# Nanobody variants against a PqqD family protein

The target is a PqqD family protein from Alphaproteobacteria.

Target sequence: MRGYTMDRFDPATLIASDPEVVGCTLGDGSALLNLRTNIYYSLNEVGSFVWNAVGEPVPFAHLVERVCTQFGAPAEVVESDLTHLVRKLDAAGLVQCTLQ

Starting nanobody, numbered sequentially along the chain: EVQLVESGGGLVQPGGSLRLSCAASGRGFRFNSHAWYRQAPGKGRELVAGIDFRGRTNYADSVKGRFTISRDNAKNTLYLQMNSLRPEDTAVYYCAAAEPVSYIRDPSGEGEYDYWGQGTLVTVSS

The predicted pose of the binder on its target:
Amino acid sequence: MRGYTMDRFDPATLIASDPEVVGCTLGDGSALLNLRTNIYYSLNEVGSFVWNAVGEPVPFAHLVERVCTQFGAPAEVVESDLTHLVRKLDAAGLVQCTLQ
Amino acid sequence: EVQLVESGGGLVQPGGSLRLSCAASGRGFRFNSHAWYRQAPGKGRELVAGIDFRGRTNYADSVKGRFTISRDNAKNTLYLQMNSLRPEDTAVYYCAAAEPVSYIRDPSGEGEYDYWGQGTLVTVSS
């Protein structure tokens, strides 16, 4: 599903961390290294929460629910913002997105 | 790709007030961290105030007690309320944003911002 470009993900799309990405917790956030590209990324608290949640494959709809619960935000806003975040993670090669 | 547009700059007398606005376009505003920077003529760009997605703020010592950073998630807008303005506050003011995931360009660049506006000029002159 690389290259999928719709405005939002199918609720059942599975999001999972890429096995060639290593990370560590730093304060509220995380630092990631993509071993394929040798590029480093910084994650704030929200990014770190999402990264930890996708350590195992998770449907996009469940990820939305978890972020809503964790940060007390409306589902419509979270779905839009999370779509953007997951697309950036995918474009950076940090996650894999798979339609079921 | 976050796009940021500052407004509200202008000429003001010492002791006066201005409110700067920064309109953000693109998605993800609520979870971004934001900041105001300024650059006086002949000087480097310096941090004025920052605000994270939870609303936690920080300020340069030179503006504490006079400036207030705030954000309006419903309007995707960042604000800088500047009170008790002084001639040394004269500068171009820039809005900056960092998304929840950021590429690290410089190992020593902790807290780096990925997106910047074009700036708005504030002149404090008697």
């Amino acid at each position: 599903m690389r290259g999928y470009t719709m405005d939002r993900f199918d609720p059942a799309t599975l999001i999972a961390s890429d096995p060639e990405v290593v990370g560590c917790t730093l304060g509220d956030g995380s630092a990631l290294l993509n071993l394929r590209t040798n590029i480093y990324y910084s994650l704030n608290e929200v990014g770190s929460f999402v990264w930890n949640a996708v350590g195992e494959p998770v449907p996009f709809a469940h990820l939305v629910e978890r972020v809503c619960t964790q940060f007390g935000a409306p589902a419509e806003v979270v779905e839009s913002d999370l779509t953007h975040l997951v697309r950036k993670l995918d474009a950076a090669g940090l996650v894999q997105c798979t339609l079921q | 790709e976050v796009q940021l547009v500052e407004s509200g700059g202008g000429l003001v007398q010492p002791g006066g007030s201005l409110r700067l606005s920064c309109a953000a376009s693109g998605r993800g505003f609520r979870f971004n961290s934001h900041a105001w920077y300024r650059q006086a003529p002949g000087k480097g760009r310096e941090l004025v105030a920052g605000i994270d997605f939870r609303g936690r703020t920080n300020y340069a010592d030179s503006v504490k007690g006079r400036f207030t950073i705030s954000r309006d998630n419903a309007k995707n807008t960042l604000y800088l309320q500047m009170n008790s303005l002084r001639p040394e506050d004269t500068a171009v003011y820039y809005c900056a944003a960092a998304e929840p995931v950021s590429y690290i360009r410089d190992p020593s660049g902790e807290g780096e911002y990925d997106y910047w506006g074009q700036g708005t000029l504030v002149t404090v002159s008697s």

All structures and binding outcomes here are computed predictions, not measurements.

Step 1. Judged against the starting design, the replacements F31→V and Y115→W confer diminished predicted binding. In CDR1, valine keeps the backbone hydrogen bond to target N44 and still meets target V46 and D81, but no longer reaches target V67. In CDR3, tryptophan loses the tyrosine's hydrogen bond to target K88. Either loss could contribute, and the starting sequence remains the working design.

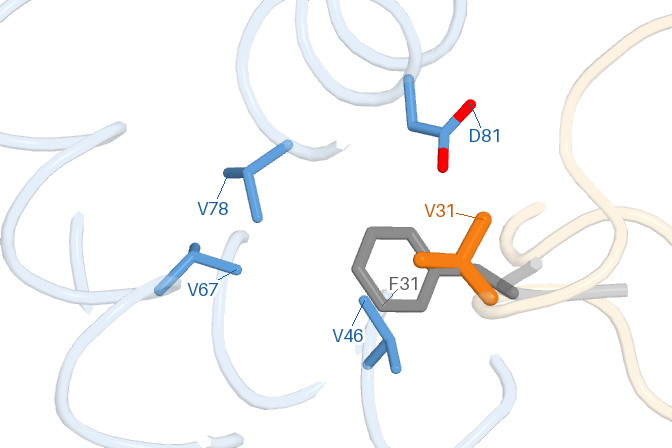
F31→V near target V46, V67, V78 and D81, with the old side chain gray, the new one orange and target residues blue. In every panel, a dashed line is a polar contact in that particular model; a bond that most other predictions lack is treated as absent in the text.

Step 2. F31→M alone seems not to matter for predicted binding and is not kept. Methionine retains the same target partners as valine and likewise misses target V67, so that contact appears dispensable, at least when a long, flexible hydrophobic side chain replaces the ring.

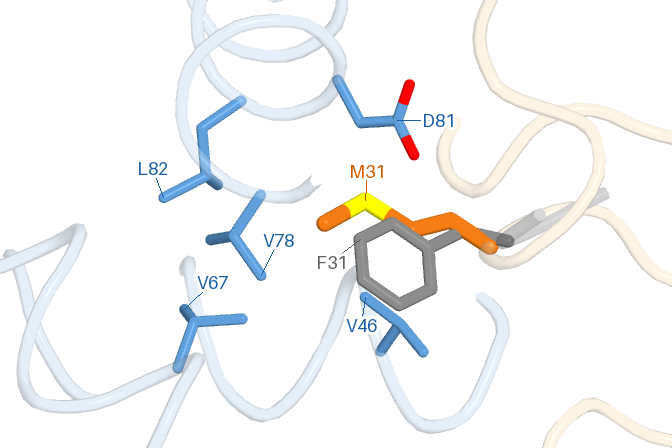
F31→M with target V46, V67, V78, D81 and L82.

Step 3. In terms of predicted binding, G28→E with F31→L is a setback, and both are dropped. In CDR1, E28 loses glycine's backbone hydrogen bond to target D81 and brings a negative charge near that acid. L31 contacts target V78 instead of V67, and its backbone bonds to target D81 instead of N44. The loop may be shifting, but neither replacement is tested alone.

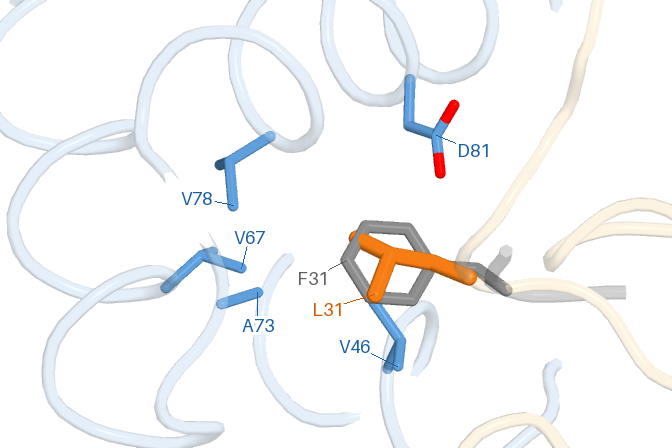
F31→L with target V46, V67, A73, V78 and D81.

Step 4. Following S102→W in CDR3, the target is predicted to be bound less well than by the working design. The backbone hydrogen bond with target S42 survives, and the indole adds side-chain contact with the same residue. These contacts do not explain the decline, and S102 stays.

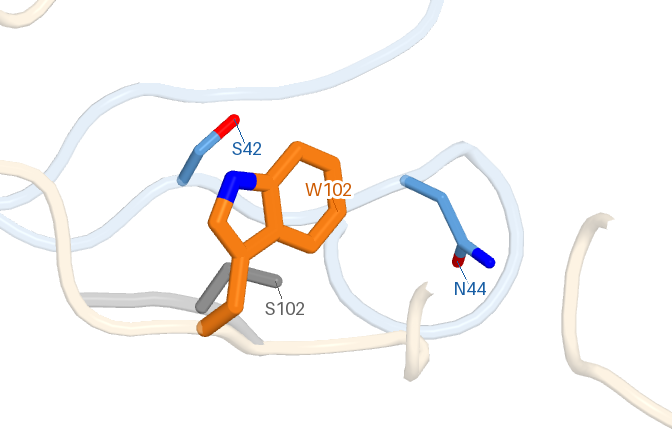
S102→W beside target S42 and N44.

Step 5. Once P100→V and Y103→H are introduced in CDR3, the modelled interaction persists essentially unaltered. Valine, compact and nonpolar like proline, keeps the backbone bond with target N44 and rests against target L85. Histidine lies against target I39 and Y41 as tyrosine does. Neither is carried forward.

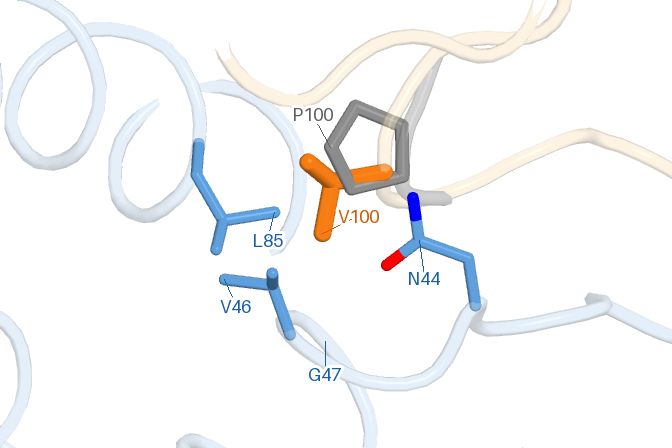
P100→V with target N44, V46, G47 and L85.

Step 6. Compared with the working design, V101→T and I104→F confer weaker predicted binding and are discarded. In CDR3, V101 nestles among target Y41, L43, L85, K88 and L89, whereas threonine retains only L43, plausibly because its hydroxyl suits this largely hydrophobic pocket poorly. F104 loses isoleucine's backbone bond with target Y40 and its contacts along target Y40 to S42. The two effects cannot be separated.

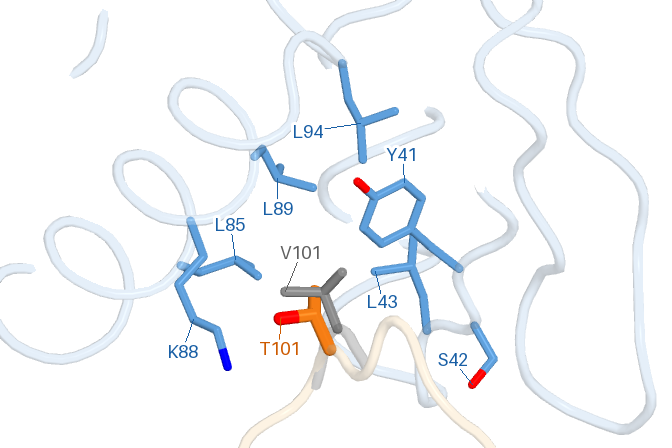
V101→T amid target Y41, L43, L85, K88 and L89.

Step 7. The pair S33→D and S102→R seems to help predicted binding. In CDR1, S33 has no stable partner, while aspartate forms a hydrogen bond to target N44. R102 preserves serine's backbone bond with target S42, and binder R27 gains a hydrogen bond to target S80. The new bonds may contribute, though neither replacement can be credited alone. Both enter the working design.

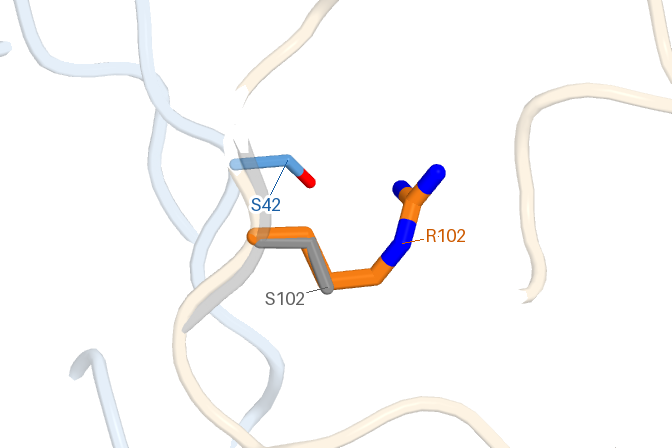
S102→R beside target S42.

Step 8. For predicted binding, F53→Y with P100→N is a large setback. In CDR2, tyrosine keeps the ring's contacts with target E45, V46 and F71 and adds a hydrogen bond to E45. N100 adds one to target N44. Binder R54, however, loses its close fit against target E45 and F71. The extra hydrogen bonds may not repay the cost of burying polar groups, and the pair is rejected.

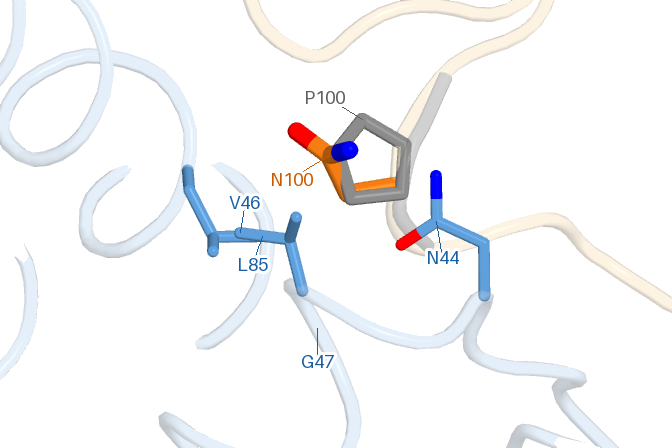
P100→N with target N44, V46, G47 and L85.

Step 9. Following G28→S and Y103→E, the target is expected to be bound better, and both join the working design. S28 trades glycine's backbone bond for close contact with target D81 and H84, while binder R30 gains a backbone bond to D81 and binder F31 reaches target F71. E103 still lies against target I39 and Y41, suggesting that no ring is needed there. Which replacement supplies the gain is unresolved.

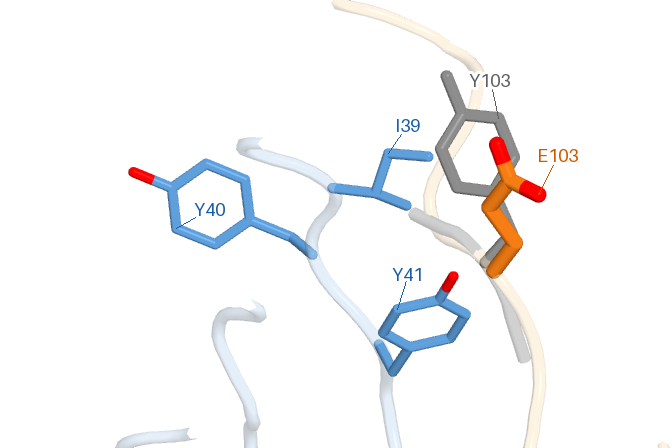
Y103→E beside target I39, Y40 and Y41.

Step 10. With R27→H introduced in CDR1, the computed interaction holds at about the same strength. Histidine rests on target H84 in place of arginine's backbone bond to target S80. A backbone bond to target D81 passes from binder R30 to S28, and R30 leaves target V77. These arrangements appear roughly equivalent, and R27 stays.

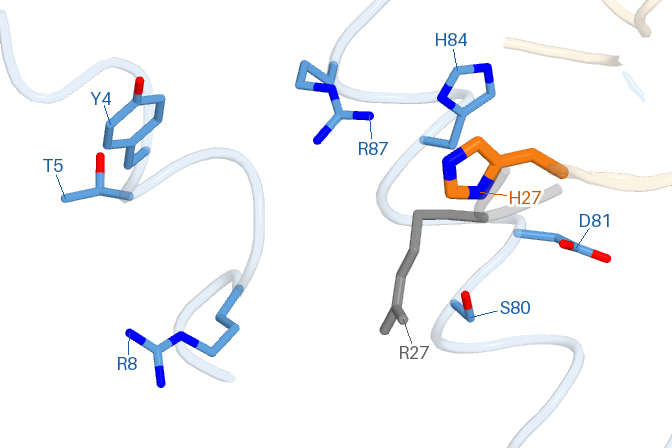
R27→H near target S80, D81, H84 and R87.

Step 11. Judged against the working design, R54→Q and Y115→H confer no clear change in predicted binding. In CDR2, glutamine replaces the salt bridge to target E45 with a hydrogen bond, which may compensate, and gives up contact with target F71. Y115 only grazes target K88 in this background, so histidine has little to lose. Neither is kept.

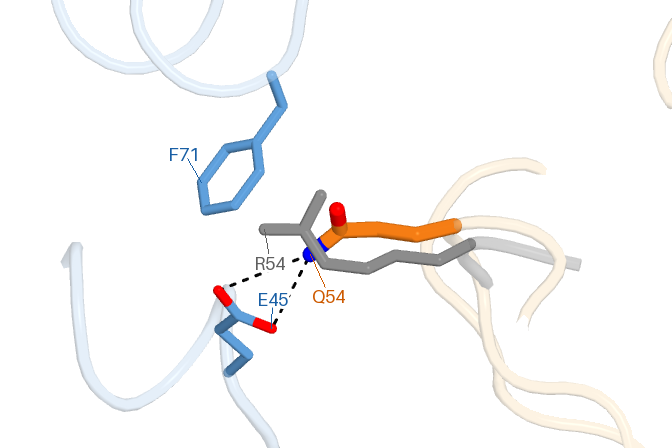
R54→Q beside target E45 and F71.

Step 12. G26→I with P100→N seems to hurt predicted binding severely and is rejected. Position 26 in CDR1 has no lasting target contact before or after. N100 again adds a hydrogen bond to target N44, while CDR1 loses backbone bonds to target S80 and D81. Asparagine is common to this decline and that of step 8, which points to a polar amide being unwelcome beside target L85, without isolating it.

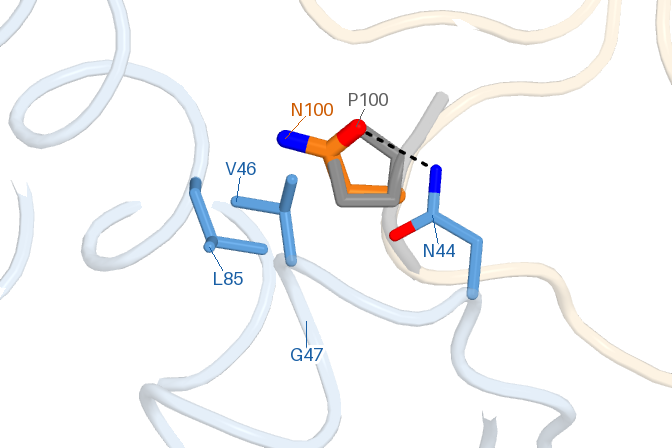
P100→N among target N44, V46, G47 and L85.

Step 13. In terms of predicted binding, F53→V is an improvement and is adopted. Phenylalanine spans target E45, V46 and F71, whereas valine touches only V46. Binder D52 also comes near the like-charged target D28 and E45, and the CDR1 backbone bonds rearrange. The contacts offer no clear explanation, although a smaller hydrophobic residue might let CDR2 settle more easily.

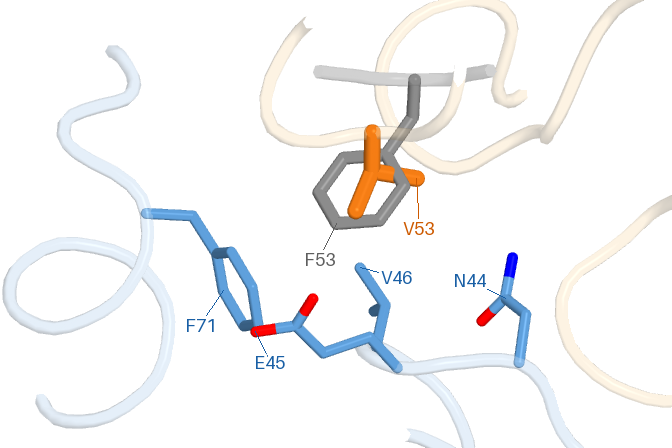
F53→V with target N44, E45, V46 and F71.

Step 14. Following D33→T and P100→Y, the target is predicted to be bound far less well, and both are discarded. D33 now only brushes target N44, as does threonine. Y100 keeps the backbone bond with N44 but no longer fits against that residue, extending instead to target H84 and the backbone of target D81. Excess bulk at position 100 is a plausible cause, though T33 may contribute.

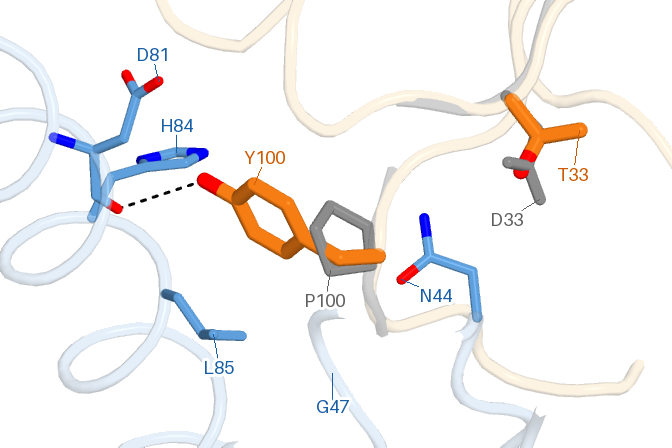
P100→Y and D33→T with target N44, G47, D81, H84 and L85.

Step 15. Once S28→G and R102→T are introduced, the modelled interaction is about as strong as before. Position 28 keeps its hydrogen bond to target D81, and position 102 keeps its bond with target S42. Both use the binder's backbone, which may explain the tolerance for this pair. The working design retains S28 and R102.

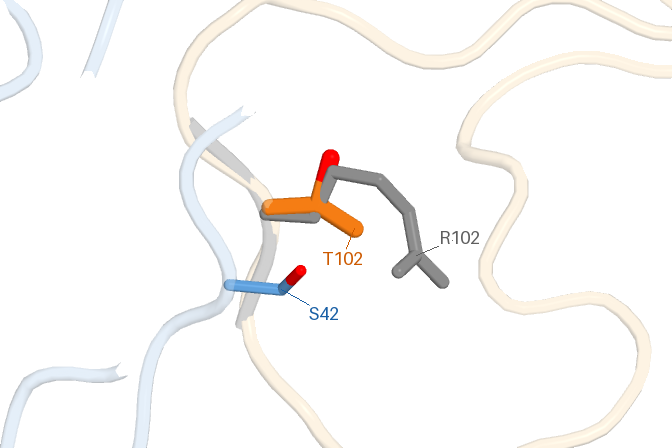
R102→T beside target S42.

Step 16. Relative to the working design, N32→E and R102→K confer diminished predicted binding and are dropped. Position 32 in CDR1 only skims target N44 in either form, and lysine maintains the backbone bond with target S42. Binder P100 loses its close fit against N44. An added acid might be unfavorable on a surface bearing target E45 and D81, but lysine's share is unknown.

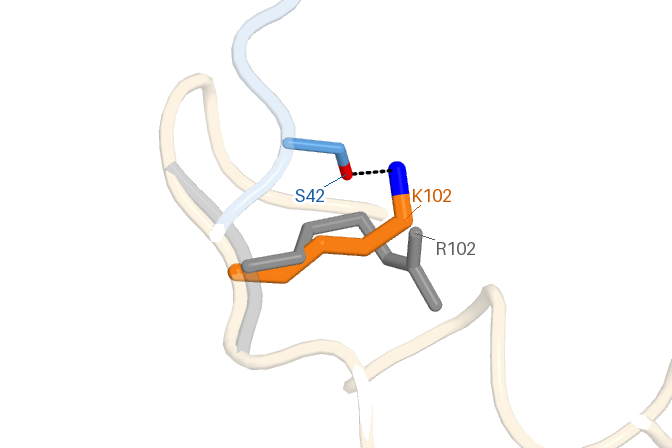
R102→K beside target S42.

Step 17. The CDR3 pair E103→P and G111→S seems to make little difference to predicted binding and is not retained. Proline stays against target Y41 but loses target I39, while position 111 makes no persistent contact as either residue. This supports the view that position 103 accepts varied chemistry.

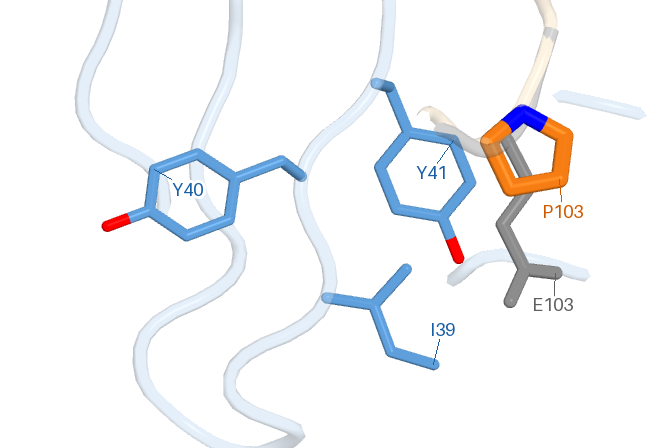
E103→P beside target I39, Y40 and Y41.

Step 18. For predicted binding, R102→N alone is a loss relative to the working design, so arginine stays. The backbone bond with target S42 persists, as in every variant at this position. The side chain therefore appears to matter in a way that the contacts do not reveal.

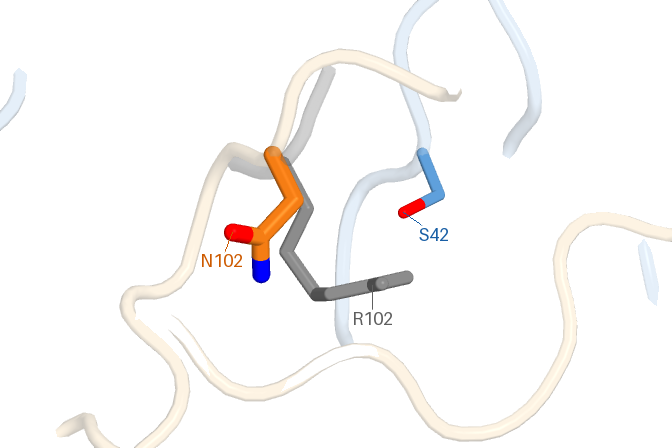
R102→N beside target S42.

Step 19. Following P100→A, the target is expected to be bound about as well as by the working design, which keeps proline. Alanine preserves the backbone bond with target N44 and the contact with target L85, though it no longer presses against N44. Together with step 5, this suggests that a small nonpolar side chain suffices.

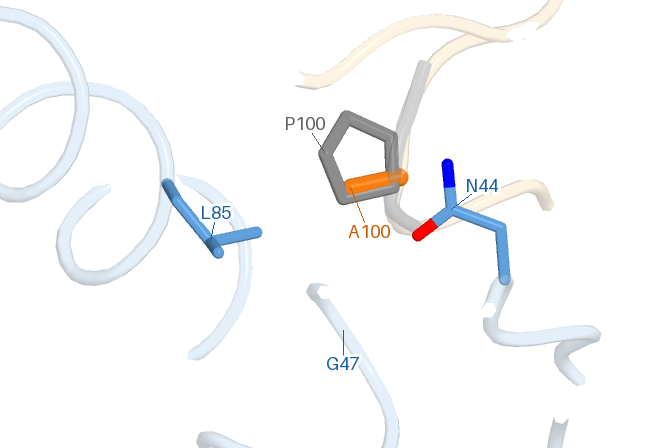
P100→A with target N44, G47 and L85.

The best design of the series is the one from step 13, carrying G28→S, S33→D, F53→V, S102→R and Y103→E. Its predicted binding is far better than that of the starting nanobody, and its interface is modelled with confidence.

Final sequence: EVQLVESGGGLVQPGGSLRLSCAASGRSFRFNDHAWYRQAPGKGRELVAGIDVRGRTNYADSVKGRFTISRDNAKNTLYLQMNSLRPEDTAVYYCAAAEPVREIRDPSGEGEYDYWGQGTLVTVSS

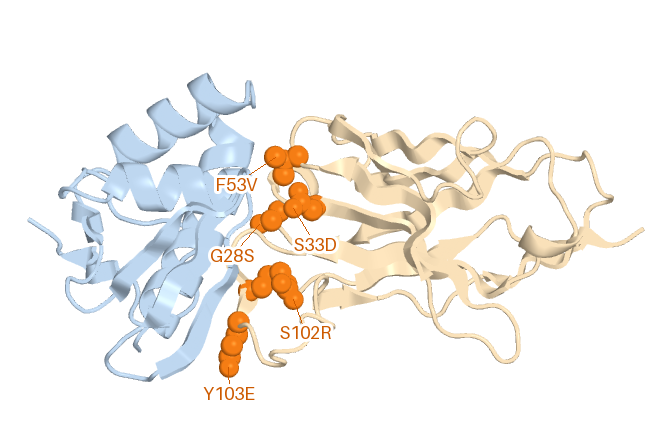
The whole final complex, with the target pale blue, the binder pale orange and side chains that differ from the start as orange spheres.

For this target, the predictions favor a CDR3 whose backbone at positions 100, 102 and 104 pairs with target N44, S42 and Y40. Along that stretch they favor proline, alanine or valine at 100, valine at 101 in the pocket around target L43, L85 and L89, and isoleucine at 104, although the last two are tested only together. Arginine suits position 102, with threonine comparable in a paired replacement, and position 103 is permissive.

In the other loops, the predictions favor phenylalanine or methionine at 31 and valine over phenylalanine at 53, both positions meeting target V46. Serine or glycine serves at 28, and aspartate at 33 is supported only jointly with R102. Complementary charges complete the modelled interface, with binder R54 and R56 facing target E45, R56 also facing target D28, and binder E99 facing target K88, though the R54 salt bridge appears replaceable.

The predictions argue most strongly against asparagine or tyrosine at binder position 100, one of which is present in every large decline. They also disfavor tryptophan or asparagine at 102 and, less certainly, a polar residue at 101 or glutamate at 28 or 32. Overall, they favor preserving the backbone pairing and a compact hydrophobic fit over simply adding bulk or hydrogen bonds.